Interviewer: The target is an RNA polymerase sigma-70 region 4 domain-containing protein from Carnobacteriaceae, and the sequence shown may be one domain of it.

Target sequence: MHAGVDENYKLQPERVNVIKYQWLQEYKALKQEMDILKWRIIKMESELKRWHDPEDLGRVMLTEEGNASNLEKNIERDKAFLGEKERAMESMMNMIDRFDGLDNQILKMKYIDGMTLEIIASKLEYSNSYIYKKHAEIARIIKMLAD

Starting binder sequence: MSKLEEYKAKLKEFEEQKEILREEVKKLKKEIEELEKKADNADDNAEYMKVMLALFQARLPALRVKDALYDAEDKIEETKKKIEKQ

Backbone model:
């Protein structure tokens, strides 16, 4: 036990292990968040175009420095935030890409594409048992890397 | 007037929360920057994989704190509009 190395261990060992194995699930959630954020940016950009319409300049001039200025700031903020989410996904993808061959395929199909191991086995024409074994081996390697 | 006072109290609370979250973001950003330097210096595959996993694990909490920070910023903007309408 490494009391000085991992502060999460001091809290709850089982919760720490579950959190470490959940990072692939977080990748999927992060992708959904990025899609929502992209839509939000598009909506704000569309609204910003309305504020730059010459016929609407009077409304912009009458607001508190206006909704257009706040909208521009929020667009910039959300675009930068989207970039941060992309970098987090890139660090995960870069780790996955250090696996090669079948291991790389299983990781991408399972955690990027969201397939079950049974569907992966069917698509790659392997038995379920074989793919379960390969996935368990990959998970063990990743657990050792997290240590 | 009491409604206006209620909104101003909420605004102050959200602004205080925002500042706490901004300091948390700054701290986490430093941790990430140190890991990025390790990634630049990684010489073998196993070390690179460890650093990339560590970066993902560090970046996720930072994103969650930023989610809360941006929610607080949105609430500040909304509350200011309500004060303006009073």

The structures and binding effects discussed here all come from computation; none was measured. The first design combines two edits to the binder, Tyr70 to Gln and Asp74 to Gly. Do they make the binder–target association less stable?

Designer: Both residues sit on the binder's second helix. Tyr70 lies against the target's Arg77 and Phe81, and Asp74 forms salt bridges with the target's Arg40 and Arg77. Yes, the association is predicted to become less stable. Gln70 keeps only Arg77, Gly74 holds nothing steadily, and the binder's Glu73 loses its own salt bridge to Arg77 as the pose shifts. A likely reason is the loss of an aromatic ring and a negative charge beside target arginines, though the two edits aren't separated. The starting binder stays the best design so far.

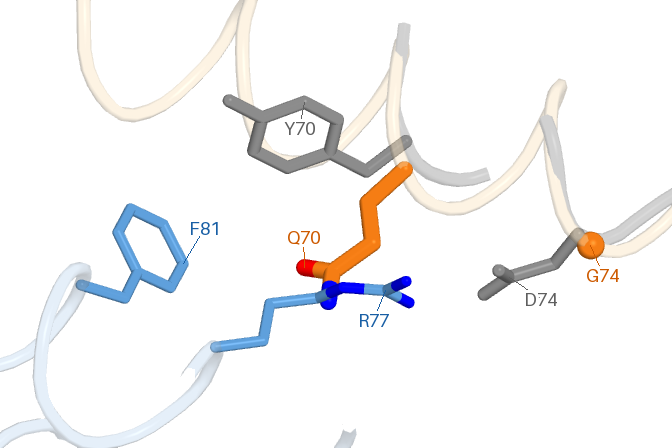
Tyr70 to Gln and Asp74 to Gly near the target's Arg77 and Phe81, with the old side chains in gray, the new ones in orange and the target's residues in blue. Only one of the repeated predictions is pictured each time, with dashes for its possible hydrogen bonds; the discussion ignores those that don't recur across predictions.

Interviewer: Next, Leu60 to Ile with Asp67 to Gly. Is this variant worse at binding than the best design so far?

Designer: Leu60 touches the target's Glu26. Asp67 touches Phe81 but also sits near Glu33, another negative charge. No, the pair is predicted to bind better. Ile60 reaches Leu30 as well as Glu26, while Gly67 only grazes Phe81. The binder's Arg59 loses a hydrogen bond to the backbone of the target's Arg87. Removing the repulsion near Glu33 may help, but the edits came together, so neither earns the credit alone. Both are carried forward.

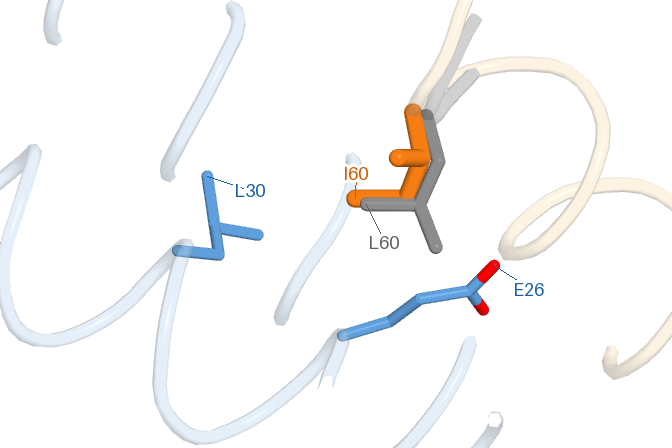
Leu60 to Ile beside the target's Glu26 and Leu30.

Interviewer: On that new background, Met52 to Thr and Gly67 to Phe. Does this make a better binder?

Designer: Met52 now covers the target's Ser91, Asn94 and Met95, and Gly67 has only that slight brush with Phe81. The prediction is a worse binder. Thr52 keeps Met95 alone. Phe67 does lie against Phe81, and the binder's Glu77 gains a salt bridge to Lys73, but Ile60 loses Glu26 and Lys66 loses its packing against Glu84. Threonine's smaller side chain probably covers too little here, though Phe67 could share the blame. Met52 and Gly67 stay.

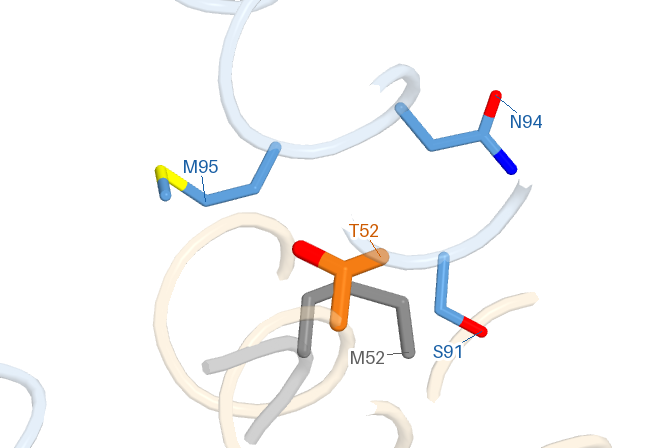
Met52 to Thr beside the target's Ser91, Asn94 and Met95.

Interviewer: Glu77 to Val is a single edit. Does it strengthen the binding of the binder to the target?

Designer: In the best design so far, Glu77 has no steady contact with the target. Binding is predicted to stay about the same. Val77 has no steady contact either, so swapping a charged side chain for a greasy one probably matters little at this spot. Glu77 stays.

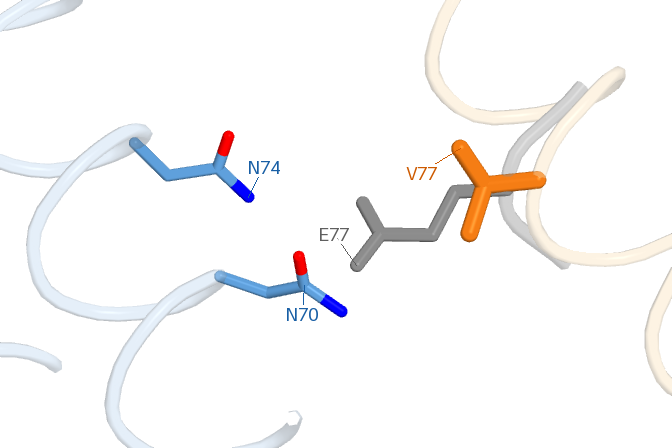
Glu77 to Val, with the target's Asn70 and Asn74 drawn.

Interviewer: Tyr48 to Asp: keep or toss, binding-wise?

Designer: Tyr48 rests on the target's Asn94 and Arg98. Either, since predicted binding is essentially unaffected. Asp48 gives up Asn94 but forms a salt bridge with Arg98. Around it, Met52 reaches Arg98, Arg64 pairs with Glu26 and Asp74 pairs with Arg40. Against that, Asn45 loses its packing on Arg98, Met49 loses Met95 and Met52 loses Ser91. The new charge attraction may roughly offset the lost aromatic contact. Tyr48 stays.

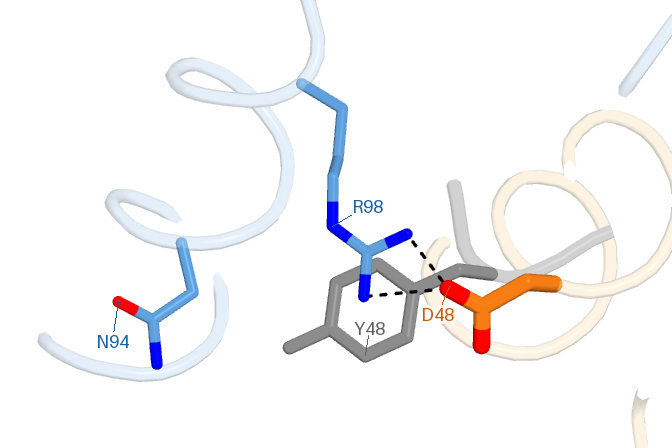
Tyr48 to Asp beside the target's Asn94 and Arg98.

Interviewer: Met49 to Trp together with Leu63 to Tyr: is that variant better, worse, or the same as the best design so far for binding the target?

Designer: Met49 nestles among the target's Met95, Arg98, Phe99 and Leu145. Leu63 covers Phe81, Glu84 and Lys85. Much worse, by prediction. Yet Trp49 keeps all its neighbors and adds Ile142, while Tyr63 adds Leu30, Ala88 and a hydrogen bond to the backbone of Glu84. Asp74 also pairs with Arg40, though Asn45, Tyr48 and Lys50 each lose a contact. The contacts don't explain so large a drop. Tryptophan's bulk may be costly at 49, but this pair can't prove it. Neither edit is kept.

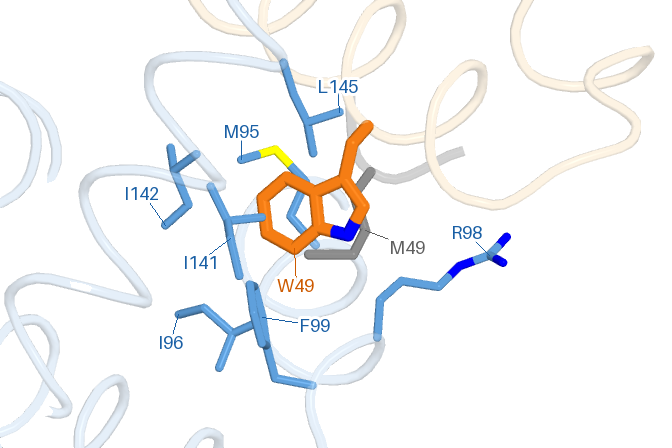
Met49 to Trp among target residues including Met95, Arg98, Phe99 and Leu145.

Interviewer: Leu63 to Lys on its own. Does it make the association less stable?

Designer: Leu63 still lies against the target's Phe81, Glu84 and Lys85. Yes, the association is expected to be far less stable. The model can't settle on a reliable placement for this variant, so there are no new contacts to read. A positive charge beside greasy Phe81 and like-charged Lys85 is a plausible problem, even with Glu84 nearby. Leu63 stays.

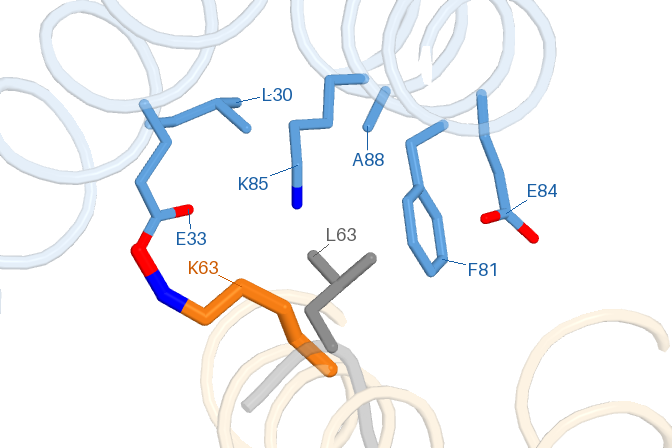
Leu63 to Lys, with target residues including Phe81, Glu84 and Lys85.

Interviewer: Asn45 to His and Ile60 to Leu. Is this variant worse at binding than the best design so far?

Designer: Asn45 hydrogen-bonds to the target's Arg98 and rests against it, while Ile60 touches Glu26 and Leu30. Yes, it is predicted to be worse. His45 merely skims Arg98, Leu60 keeps Glu26 but not Leu30, and the binder's Phe56 loses a contact with Glu26. The missing hydrogen bond at Arg98 is a reasonable suspect, but the edits aren't isolated. Asn45 and Ile60 remain.

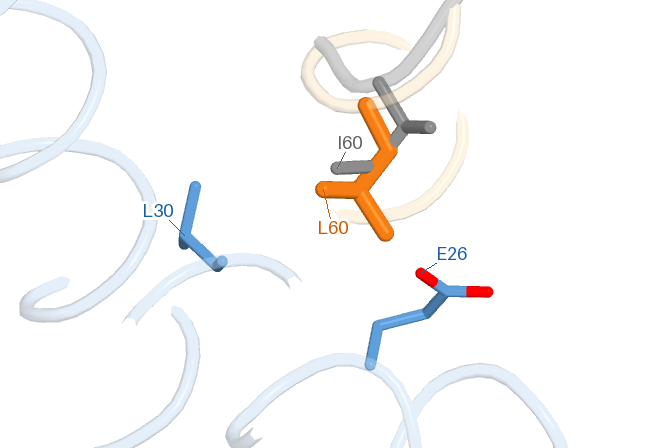
Ile60 to Leu beside the target's Glu26 and Leu30.

Interviewer: Glu36 to Asp, on the first helix, with Arg64 to Met. Does that make a better binder?

Designer: Glu36 only skirts the target's Arg87, whereas Arg64 forms a salt bridge with Glu33. No, a much worse one is predicted. Asp36 and Met64 both lack steady contacts, and the whole pose shifts. Leu53 finds Leu11 and Ile19, and Ile60 finds Met92, while Asn45, Tyr48 and Met49 lose contacts with Arg98, Asn94 and Met95 respectively. Uncharged methionine can't replace arginine's attraction to Glu33, which may be the main loss. Glu36 and Arg64 stay.

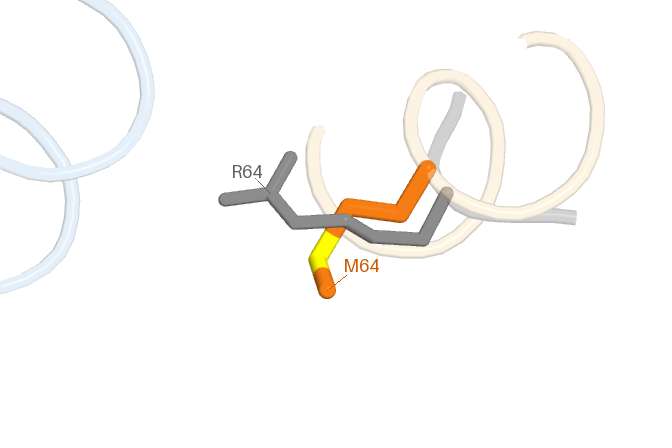
Arg64 to Met, with no target residue close enough to be drawn.

Interviewer: Tyr48 to Lys with Met52 to Leu. Does this strengthen the binding of the binder to the target?

Designer: Tyr48 touches the target's Asn94 and Arg98; Met52 covers Ser91, Asn94 and Met95. Predicted binding stays about the same. Lys48 just grazes Arg98. Leu52 drops Ser91 but gains Arg98, while Asn45, Met49 and Phe56 each lose a contact. Leucine is still a sizable greasy side chain, which may be enough at 52. Neither edit is carried forward.

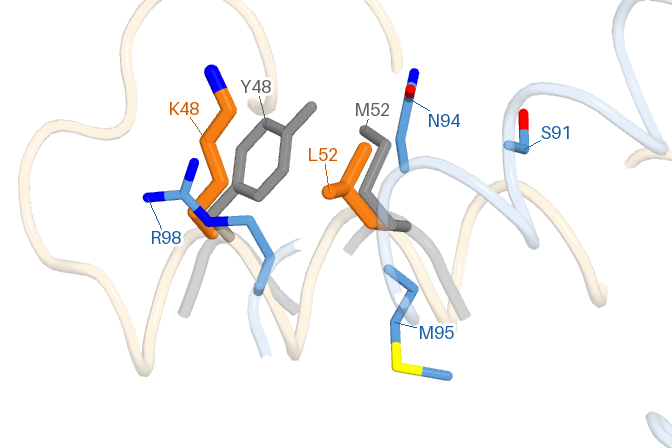
Tyr48 to Lys and Met52 to Leu beside the target's Ser91, Asn94, Met95 and Arg98.

Interviewer: Glu77 to Asn: keep or toss, binding-wise?

Designer: Glu77 still has no steady target contact. Either; the modelled binding doesn't meaningfully change. Asn77 makes no steady contact itself, although Arg59 regains its hydrogen bond to the backbone of the target's Arg87. With little touching position 77, its chemistry probably has little influence. Glu77 stays.

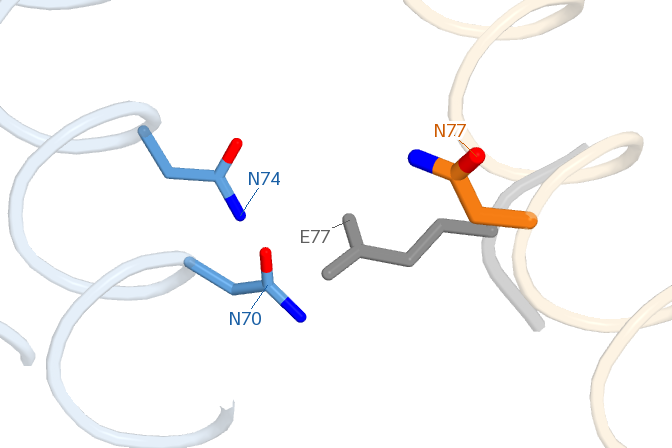
Glu77 to Asn, with the target's Asn70 and Asn74 drawn.

Interviewer: Lys50 to Phe and Gly67 to Phe: better, worse, or the same as the best design so far?

Designer: Lys50 lies along the target's Leu145, and Gly67 grazes Phe81. Much worse, according to the prediction. The model gives no dependable arrangement, so contacts can't explain the result. Two added bulky, greasy rings may disfavor this way of docking, but which one matters more is unknown. Lys50 and Gly67 stay.

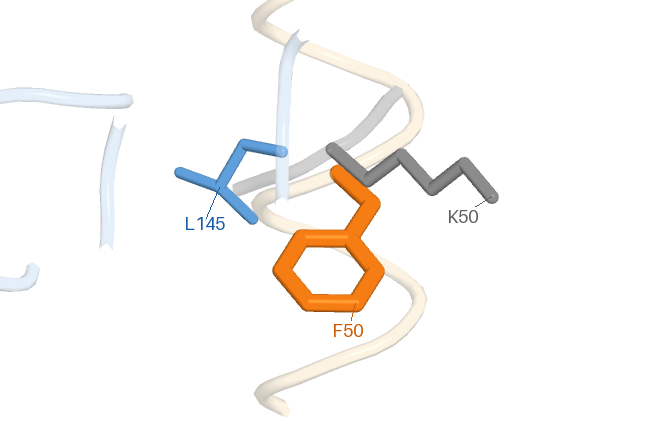
Lys50 to Phe, with the target's Leu145 drawn.

Interviewer: Leu55 to Ile and Ile60 to Thr. Do they make the association less stable?

Designer: Leu55 only brushes the target's Ser91; Ile60 touches Glu26 and Leu30. Yes, less stable, by prediction. Neither new residue has a steady contact. Asp74 gains a salt bridge to Arg40, but Asn45, Tyr48 and Met52 lose contacts with Arg98, Asn94 and Ser91. Threonine is smaller and more polar than isoleucine, a likely handicap beside Leu30, though Ile55 isn't ruled out. Leu55 and Ile60 stay.

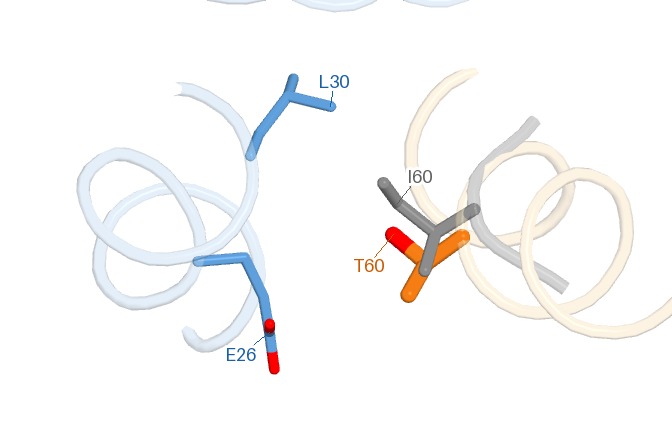
Ile60 to Thr beside the target's Glu26 and Leu30.

Interviewer: Glu36 to Gln alone. Is it worse at binding than the best design so far?

Designer: Glu36 just grazes the target's Arg87. No, the two are predicted to be comparable. Gln36 has no steady contact, so losing the negative charge appears to cost little where the original touch was so faint. Glu36 stays.

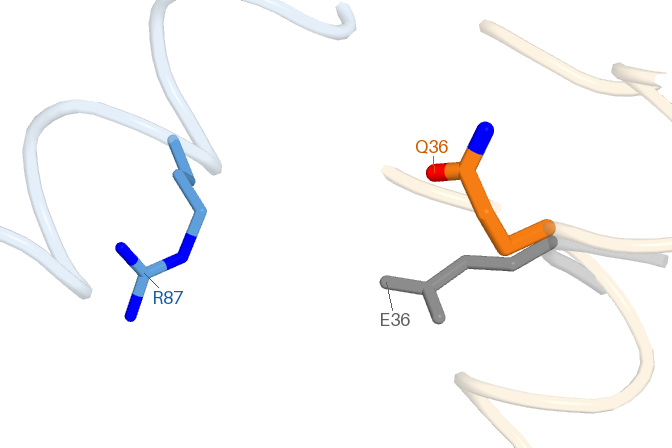
Glu36 to Gln beside the target's Arg87.

Interviewer: Tyr48 to Trp with Leu63 to Phe. Does this make a better binder?

Designer: Tyr48 rests on the target's Asn94 and Arg98, and Leu63 on Phe81, Glu84 and Lys85. It's predicted to be no different. Trp48 adds Met95, and Phe63 adds Leu30 and Ala88. Phe56 also gains Leu30 but loses Ala88, as does Arg59, and Met52 loses Asn94. Those losses may offset the larger aromatic surfaces. Tyr48 and Leu63 stay.

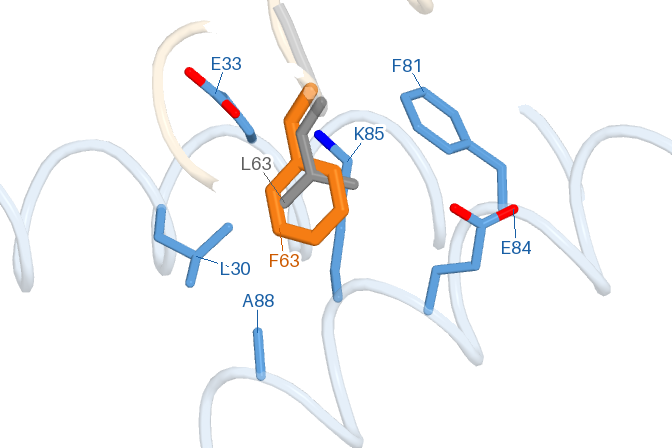
Leu63 to Phe among target residues including Leu30, Phe81, Glu84, Lys85 and Ala88.

Interviewer: Leu63 to His. Does it strengthen the binding of the binder to the target?

Designer: Leu63 has the same three neighbors, Phe81, Glu84 and Lys85. No, binding is predicted to get weaker. His63 hydrogen-bonds to Lys85 and still touches Phe81, but it leaves Glu84. Asp74 gains a salt bridge to Lys73, while Ile60 loses Leu30 and Lys66 loses both its packing and its salt bridge with Glu84. A more polar ring probably suits this greasy spot less well. Leu63 stays.

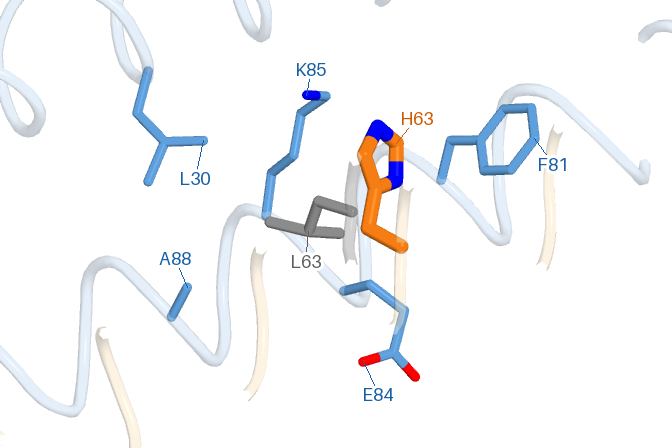
Leu63 to His beside target residues including Phe81, Glu84 and Lys85.

Interviewer: Leu63 to Ile: keep or toss, binding-wise?

Designer: Leu63 covers Phe81, Glu84 and Lys85, as before. Keep; binding is predicted to improve. Ile63 touches the same three residues, while Ile60 loses Leu30 and Lys66 loses its packing against Glu84. The contacts don't account for the gain. Isoleucine stays greasy and similar in size, so its different shape may fit better, but that's a guess. This edit is carried forward.

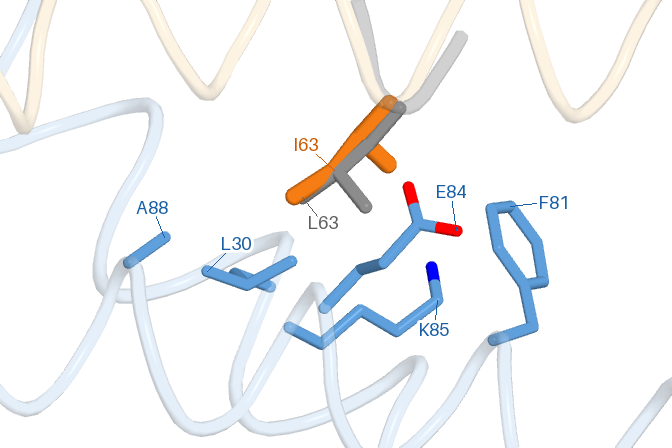
Leu63 to Ile beside target residues including Phe81, Glu84 and Lys85.

Interviewer: Which design comes out best overall?

Designer: The one carrying Leu60 to Ile, Asp67 to Gly and Leu63 to Ile, which is predicted to bind better than the starting binder.

Final binder sequence: MSKLEEYKAKLKEFEEQKEILREEVKKLKKEIEELEKKADNADDNAEYMKVMLALFQARIPAIRVKGALYDAEDKIEETKKKIEKQ

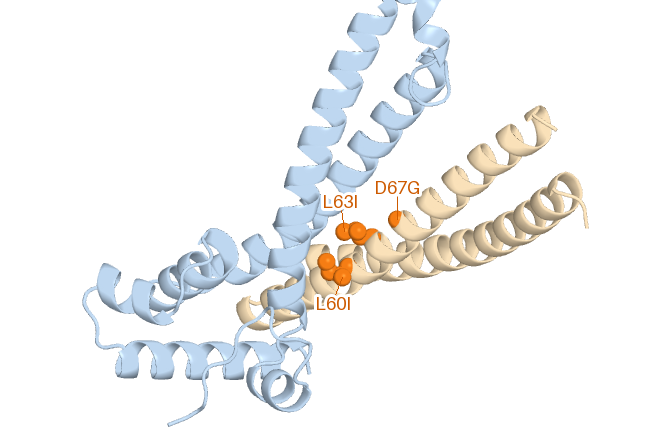
The whole final complex, with the target in pale blue, the binder in pale orange and the side chains that differ from the start as orange spheres.

Interviewer: So what does this target want from a binder?

Designer: The predictions favor a second helix with a greasy stripe flanked by well-placed charges. At 63, isoleucine does best, leucine is good, and lysine and histidine are disfavored. Phenylalanine is tolerated alongside Trp48. At 60, isoleucine looks preferable to threonine or leucine, though every test there included another edit. At 52, methionine or leucine seems to suit the target's Asn94 and Met95 better than threonine, with the same caution. Met49, Leu53 and Phe56 fill the greasy area around the target's Trp23, Met95 and Leu145; 53 and 56 were never varied, and tryptophan at 49 appeared only in a much weaker pair.

For polar contacts, the predictions favor Asn45 at the target's Arg98, Arg64 near Glu26 and Glu33, and Tyr70 and Asp74 by Arg77, though all were tested only in pairs. Glu73 and Lys66 also form salt bridges, with Arg77 and Glu84, but weren't varied. Position 48 is forgiving, and 36 and 77 seem to have little influence. At 67, glycine is in the best design, and phenylalanine appeared only in weaker pairs. What to avoid is a positive charge at 63, and probably the loss of the charges facing Glu33 and Arg77. Extra contacts alone are no guarantee: the Trp49 and Tyr63 pair gained several and still fared far worse.